# A helical minibinder against a Knr4/Smi1-like protein

The starting design is an 81-residue minibinder that lays two helices against a Knr4/Smi1-like domain-containing protein from Lachnospiraceae. All structures and binding effects here are computed, not measured, and may be mistaken.

Target sequence: MSIIENINERLSFDMETIGCGGEKEIEQVLSKSPIQLPDDYIELLKSIVGPQNVGVEFLVKNDGSSICIWSAKMALTQYEDYHRMYTEDFFISNELVEFIESVWFFGNDLGDLVYFYGKGKDGLGLYRVEDGSLGGEEADKIADTFTDFLVNGVGIDTAITL

Starting design: GLSPEEREAMRKRTHAFLMFRIGQFLRYRRRAEESGDDDDEAEYEFVRQRFKSTIINYRGILEALGDEEMLRVLDEIEKEL

A model of the two together, with the target as the first chain:
């Protein structure tokens, strides 16, 4: 089932901005990710965020908040930024380094709530955390899968609530 | 209320995070300026807008934590946004 063709009724996005491509960058995502990425995420990257430099913005209807799923290119750029920051430039703790090296950041609310896929306190899944509180704040689970999140609407409020 | 240890940990994390955002802003700006590439400009614009939001969200927190050094740095860099 295509995520983009079955987007939850609470979300909207500009279909004119969707493209495909980015296969080279997706191969790099698969090579660099410290965790096995779910098939629905990879298909999402191929289908709706391919050639775009930043990603696809889903607007939450009647709320004004945004959920951005980064393109493969942007996810790779952010991967490099987080790893440089927390494993090289500003060491804070071994625990934070272990966390950064165990998850894949895939998006944000176009602000300081960042989203990652990985194993959190509530199991494997999609999580959100405040970017400035990494290492000091537990992440809240959004959903088990990208399909649950974007098609079934599970965790939309969690993803956008500060 | 935070314990003194919790407050100091929060102060250190917050300071490091703002340094990270400042670094992103400066690096993405330099890359866009040097390349003139539309893709680099789009990435810079994304990072610039996120940094503006970060400053708004974190000024009060920095004041409460007493990080006067970072507050002065943010006052100066805001002129370039």
């Amino acid at each position: 089932m295509s995520i983009i063709e079955n987007i939850n009724e609470r979300l909207s996005f500009d279909m004119e901005t969707i493209g495909c491509g980015g296969e080279k960058e997706i191969e790099q995502v698969l090579s660099k990710s410290p965790i096995q990425l779910p098939d629905d995420y990879i298909e999402l990257l191929k289908s709706i965020v391919g050639p775009q430099n930043v990603g696809v913005e889903f607007l939450v209807k009647n709320d004004g908040s945004s959920i951005c799923i980064w393109s493969a290119k942007m996810a790779l750029t952010q991967y490099e930024d987080y790893h440089r920051m927390y494993t090289e430039d500003f060491f804070i703790s071994n625990e934070l380094v272990e966390f950064i090296e165990s998850v894949w950041f895939f998006g944000n609310d176009l602000g300081d709530l960042v989203y990652f896929y990985g194993k959190g306190k509530d199991g494997l899944g999609l999580y959100r955390v405040e970017d400035g509180s990494l290492g000091g704040e537990e992440a809240d689970k959004i959903a088990d899968t990208f399909t649950d999140f974007l098609v079934n609407g599970v965790g939309i409020d969690t993803a956008i609530t500060l | 209320g935070l314990s003194p240890e919790e407050r100091e940990a929060m102060r250190k994390r917050t300071h490091a995070f703002l340094m990270f955002r400042i670094g992103q802003f400066l690096r993405y700006r330099r890359r866009a300026e040097e390349s003139g590439d539309d893709d680099d400009e789009a990435e810079y614009e994304f990072v610039r807008q996120r940094f503006k939001s970060t400053i708004i969200n974190y000024r009060g927190i920095l004041e409460a934590l007493g990080d006067e050094e970072m507050l002065r740095v943010l006052d100066e860099i805001e002129k370039e946004l």

The binder's first helix rests Phe20, Gln24, Arg27 and Tyr28 on the target helix bearing Gln78 and Asp81, while its Arg21 pairs with target Asp112 and Asp131. The second helix runs from target Lys73, past hydrophobic Val54, Met74 and Leu110, to the loop carrying Gly111 and Asp112.

## Along the second helix

The interface after p.Thr54Ile is plausibly far less stable than in the starting design. Binder Thr54 hydrogen-bonds to target Asp112, and with isoleucine there is no reliable pose. Putting hydrocarbon in place of a hydroxyl beside a carboxylate may be the cost.

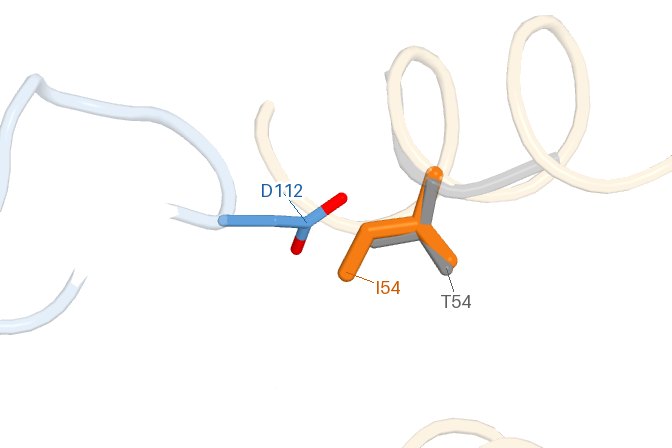
The p.Thr54Ile variant, overlaid on the earlier pose near target Asp112, with the old side chain gray, the new one orange and target residues blue. In every panel, a dashed line is a polar contact in that particular model; the text follows the consensus of the predictions, so the two can differ.

The candidate p.Glu43His/p.Thr54Ile is a large predicted regression from the starting design. Binder Glu43 normally pairs with target Lys73 and leans on Met74, but again no dependable pose emerges. Since isoleucine alone does as much, we learn little about the histidine.

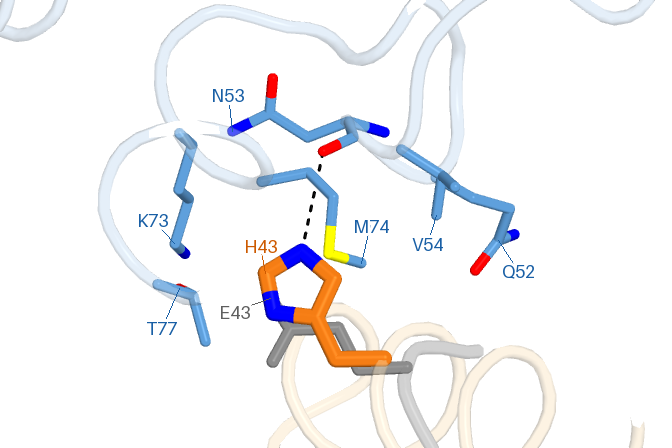
The p.Glu43His site with target Asn53, Val54, Lys73 and Met74.

Upon p.Glu43His/p.Arg50Thr, the modelled complex forms less readily. Binder His43 keeps target Met74 but trades the Lys73 salt bridge for a hydrogen bond to the Asn53 backbone. Binder Thr50 still touches target Gly111 but lacks arginine's bond to Gln78, and the pose shifts. Either mutation could be responsible, and the starting design stays.

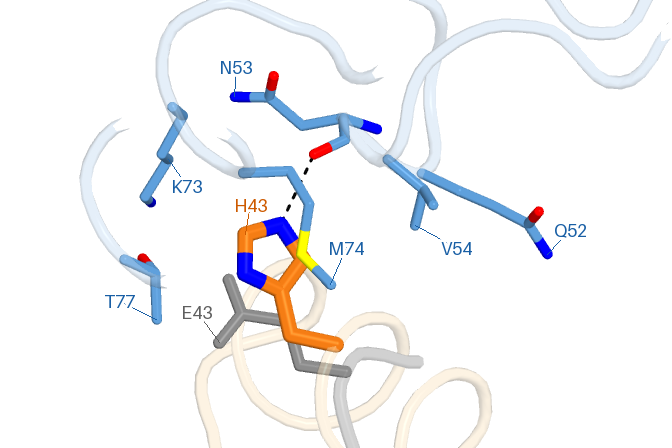
The p.Glu43His site among target Asn53, Lys73 and Met74.

Following p.Phe46Met/p.Gln49Arg, the complex shows improved predicted binding. Binder Met46 retains the phenylalanine's contacts with target Val54 and Met74 and exchanges Leu110 for Cys68. Binder Arg49 forms a salt bridge with target Glu57, where glutamine had no steady partner. Flexible packing and the new charge pair may both help, despite lost bridges from binder Arg21 to target Asp112 and binder Asp39 to target Lys73. This becomes the best design so far.

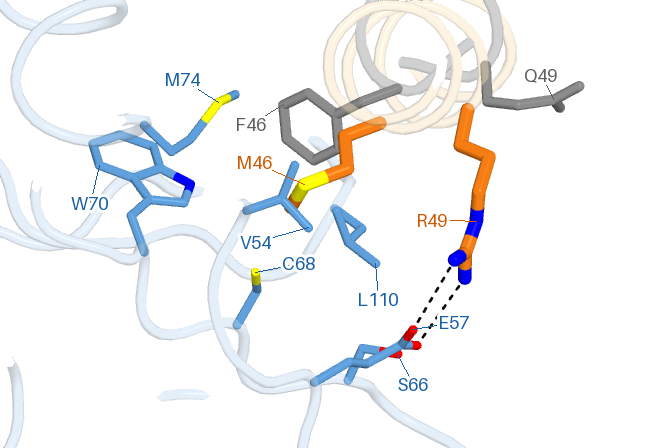
The p.Phe46Met/p.Gln49Arg sites with target Val54, Glu57, Cys68, Met74 and Leu110.

With p.Ala42Asp in place, predicted binding falls sharply. Binder Ala42 sits against target Gln52, and the aspartate variant finds no convincing pose. This close approach probably has little room for a larger, charged group that prefers water.

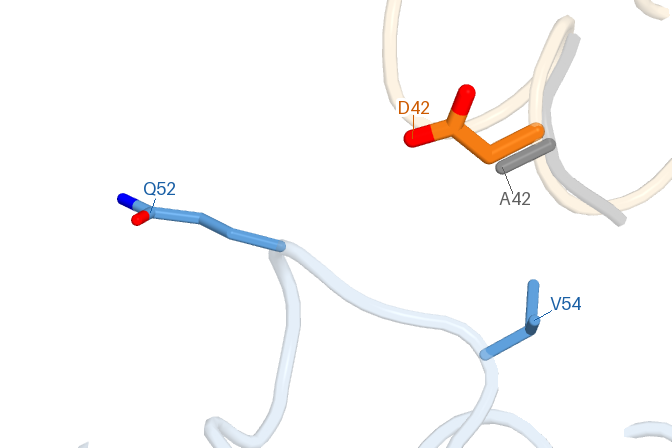
The p.Ala42Asp site beside target Gln52 and Val54.

## Charged side chains on both helices

The interface after p.Arg13Tyr/p.Arg49Lys is plausibly less stable. Binder Arg13 only grazes target Gly132, whereas tyrosine packs against Phe91. Binder Lys49, however, loses the bridge to target Glu57 and merely brushes Leu110. I suspect lysine's shorter reach, though the mutations are not separated.

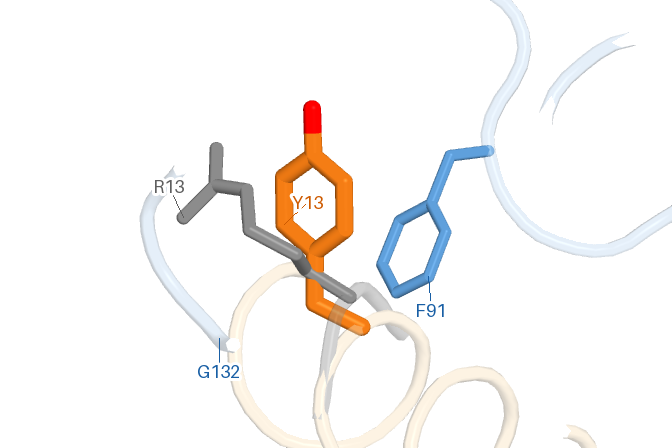
The p.Arg13Tyr site with target Phe91 and Gly132.

The candidate p.Arg21Val/p.Glu43Met is a large computed step back from the best design so far. It removes the charges that pair binder Arg21 with target Asp131 and binder Glu43 with target Lys73, and no trustworthy pose remains. Either loss could explain that.

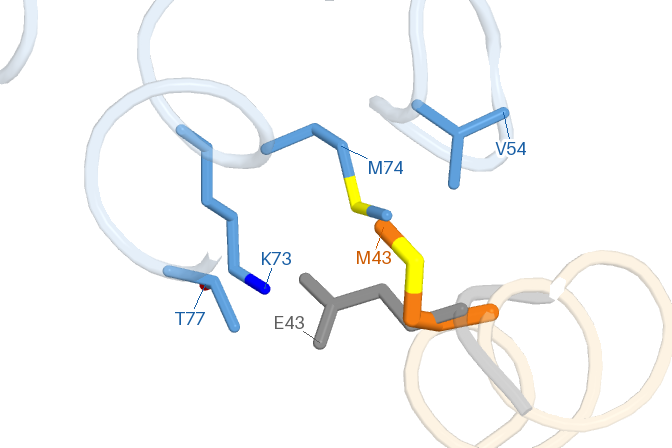
The p.Glu43Met site, overlaid on the earlier pose with target Val54, Lys73 and Met74.

## Facing the Gly111 and Asp131 loops

Upon p.Arg50Thr alone, the modelled complex forms more readily. By now binder Arg50 lies against target Asn108 and Leu110, bonds to the Gly111 backbone and pairs with Asp131. Threonine keeps Leu110 and hydrogen-bonds to Asn108. A compact side chain seems to suit this spot, even at the price of a salt bridge, and the mutation is carried forward. That casts suspicion on His43 in the earlier pairing, although the background has changed.

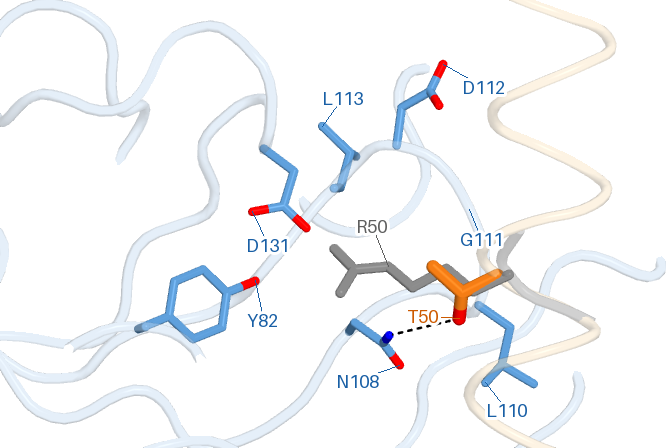
The p.Arg50Thr site with target Asn108, Leu110, Gly111 and Asp131.

Following p.Arg21Lys, predicted binding is essentially unchanged. The binder's lysine makes the same salt bridge to target Asp131, suggesting that either cation serves. Arginine stays for the next candidate.

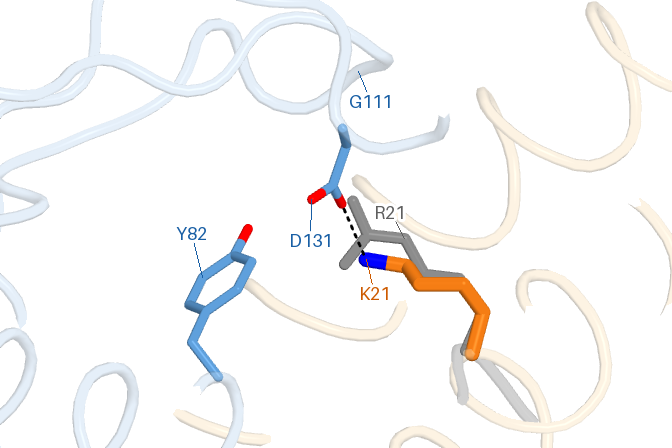
The p.Arg21Lys site with target Tyr82, Gly111 and Asp131.

With p.Thr50Ile in place, computed binding stays about level. Binder Ile50 gives up the hydrogen bond to target Asn108 and packs against Leu110 and Gly111, while neighbouring contacts reshuffle. Both residues are beta-branched, so shape may matter more than the hydroxyl. Threonine is retained.

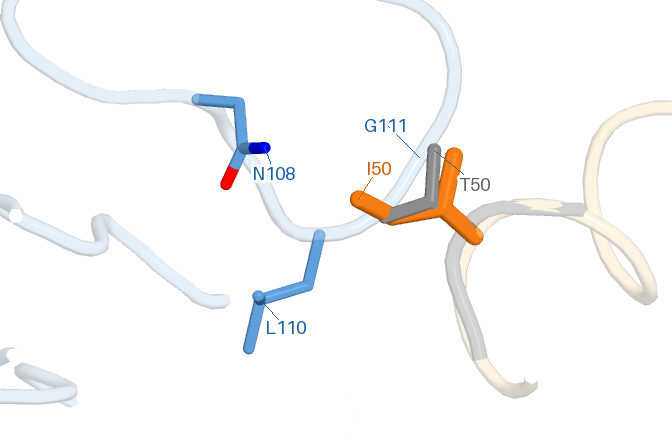
The p.Thr50Ile site with target Asn108, Leu110 and Gly111.

## Along the first helix

The interface after p.Gln24Asp is plausibly much less stable. Binder Gln24 hydrogen-bonds to target Gln78 and Asp81, and aspartate leaves no credible pose. It is shorter, cannot donate a hydrogen bond and would bring negative charge up to Asp81, any of which could hurt.

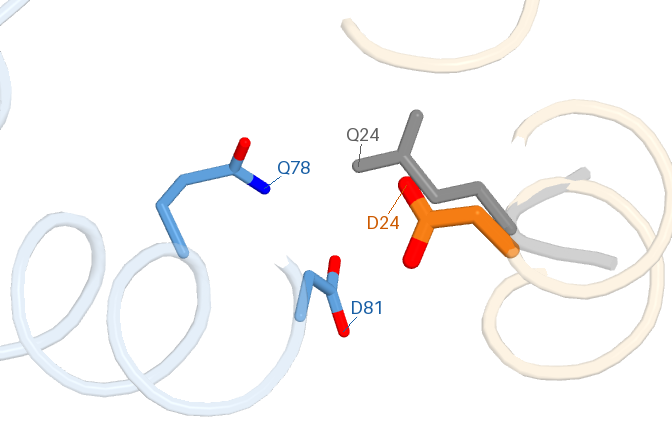
The p.Gln24Asp variant, overlaid on the earlier pose with target Gln78 and Asp81.

The candidate p.Arg21Leu is a large predicted regression. Leucine cannot replace the binder's salt bridge to target Asp131, and the pose becomes uncertain. Together with the lysine and valine variants, this argues for positive charge at binder position 21.

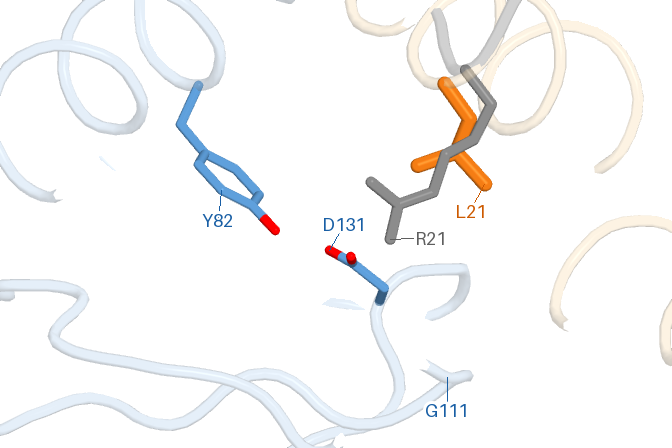
The p.Arg21Leu variant, overlaid on the earlier pose with target Tyr82, Gly111 and Asp131.

Upon p.Met10Glu, the modelled complex forms more readily. Neither residue has a steady target contact, and the only addition is binder Thr50 settling against target Gly111. The contacts do not really explain the gain, but Glu10 joins the best design so far.

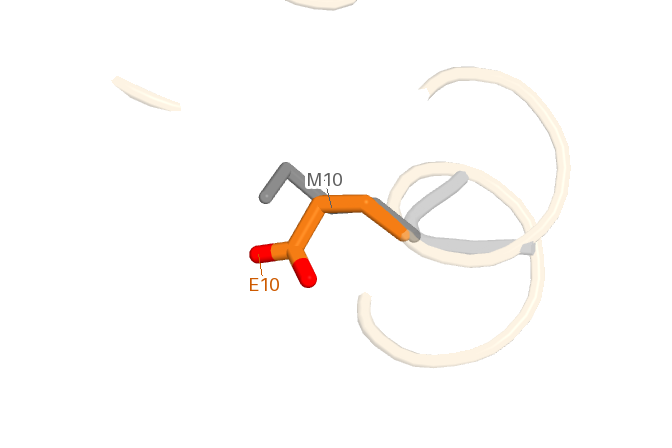
The p.Met10Glu site, with no target residue near enough to draw.

## Around target Asp112 and Asp81

Following p.Arg21Lys/p.Thr54Ile, the complex shows improved predicted binding. Binder Lys21 preserves the bridge to target Asp131. Binder Thr54 now only skims target Gly111 and Asp112, and isoleucine brushes those and Asp131. Elsewhere, binder Phe20 gains contact with target Tyr82, while binder Met46 and Thr50 lose target Met74 and Gly111, respectively.

Isoleucine may be tolerated here because the threonine hydrogen bond of the starting design has already gone. That does not explain the gain, and neither mutation helped alone in earlier backgrounds. Both are carried forward.

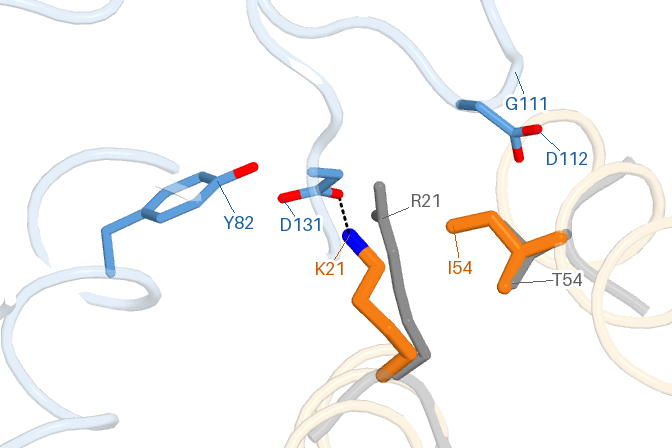
The p.Arg21Lys/p.Thr54Ile sites with target Tyr82, Gly111, Asp112 and Asp131.

With p.Arg31Gln in place, predicted binding holds roughly steady. Binder Arg31 has only a glancing contact with target Thr77, and glutamine has no lasting one. The position looks peripheral, and the mutation is not kept.

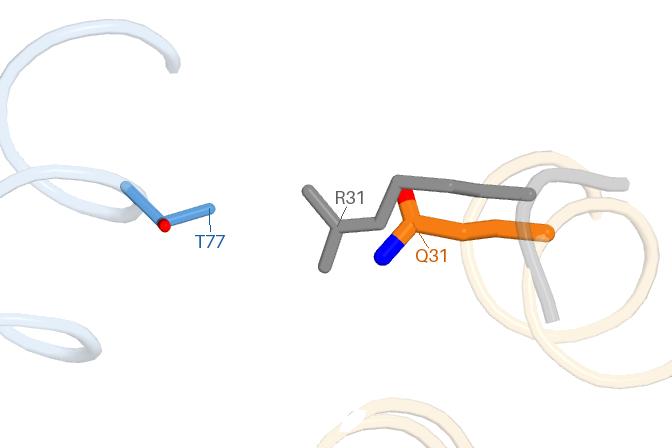
The p.Arg31Gln site near target Thr77.

The interface after p.Ser53Ala is plausibly about as stable as before. Binder Ser53 lightly touches target Leu110, Gly111 and Asp112, and alanine still grazes the first two. The hydroxyl apparently adds little, and the best design so far keeps its serine.

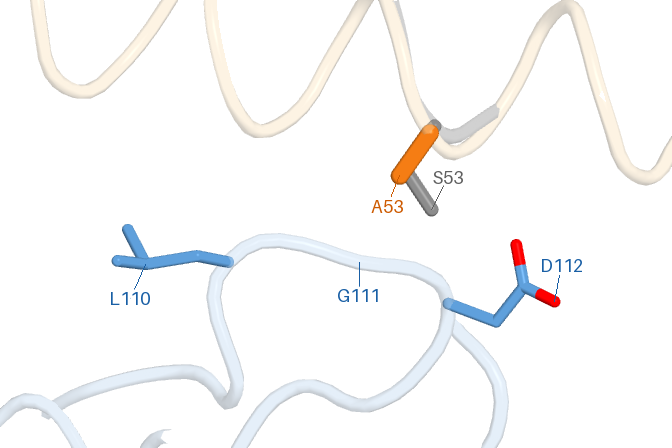
The p.Ser53Ala site with target Leu110, Gly111 and Asp112.

The candidate p.Arg27Leu/p.Tyr58Leu is a large computed setback, with no reliable pose. Binder Arg27 pairs with target Asp81 and packs against Arg84 despite their like charges, while binder Tyr58 scarcely reaches target Asp112 and Gly132. The salt bridge is the likelier loss, though neither mutation is tested alone.

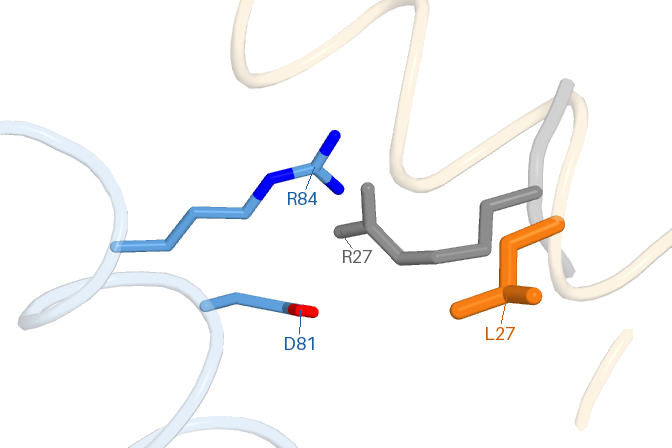
The p.Arg27Leu site with target Asp81 and Arg84.

## The whole interface

The best design overall carries p.Met10Glu/p.Arg21Lys/p.Phe46Met/p.Gln49Arg/p.Arg50Thr/p.Thr54Ile. It is predicted to bind far better than the starting design, with a confidently modelled interface.

Final design: GLSPEEREAERKRTHAFLMFKIGQFLRYRRRAEESGDDDDEAEYEMVRRTFKSIIINYRGILEALGDEEMLRVLDEIEKEL

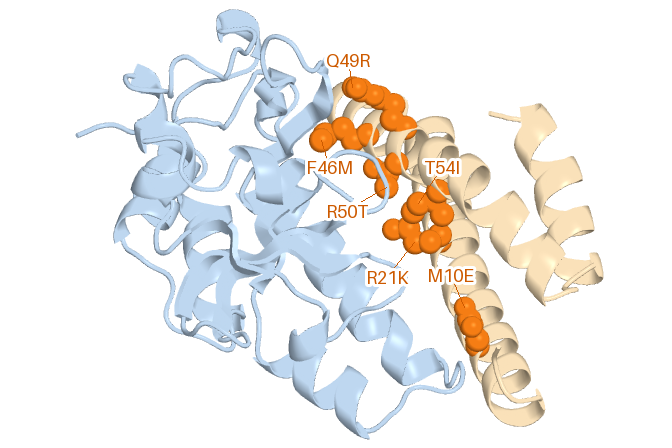
The final complex, with the target pale blue, the binder pale orange and side chains that differ from the start as orange spheres.

On the binder's first helix, the predictions favor lysine or arginine at 21 for target Asp131, glutamine at 24 for target Gln78 and Asp81, and probably arginine at 27 for Asp81. Binder Phe17, Phe20 and Tyr28 supply the surrounding aromatic packing, though none is varied.

On the second helix, they favor a small residue at 42 against target Gln52, probably glutamate at 43 for target Lys73, and methionine at 46 over target Val54 and Cys68, together with arginine at 49 for target Glu57. Binder position 50 suits threonine or isoleucine against target Leu110, and binder Asn57 adds a hydrogen bond to target Asp112.

The models discourage aspartate at binder positions 24 and 42, and hydrophobic replacements for the cation at 21. Binder positions 31 and 53 tolerate the changes tried, while isoleucine at 54 is favored only in the later setting, alongside Lys21 and with no threonine hydrogen bond left to lose.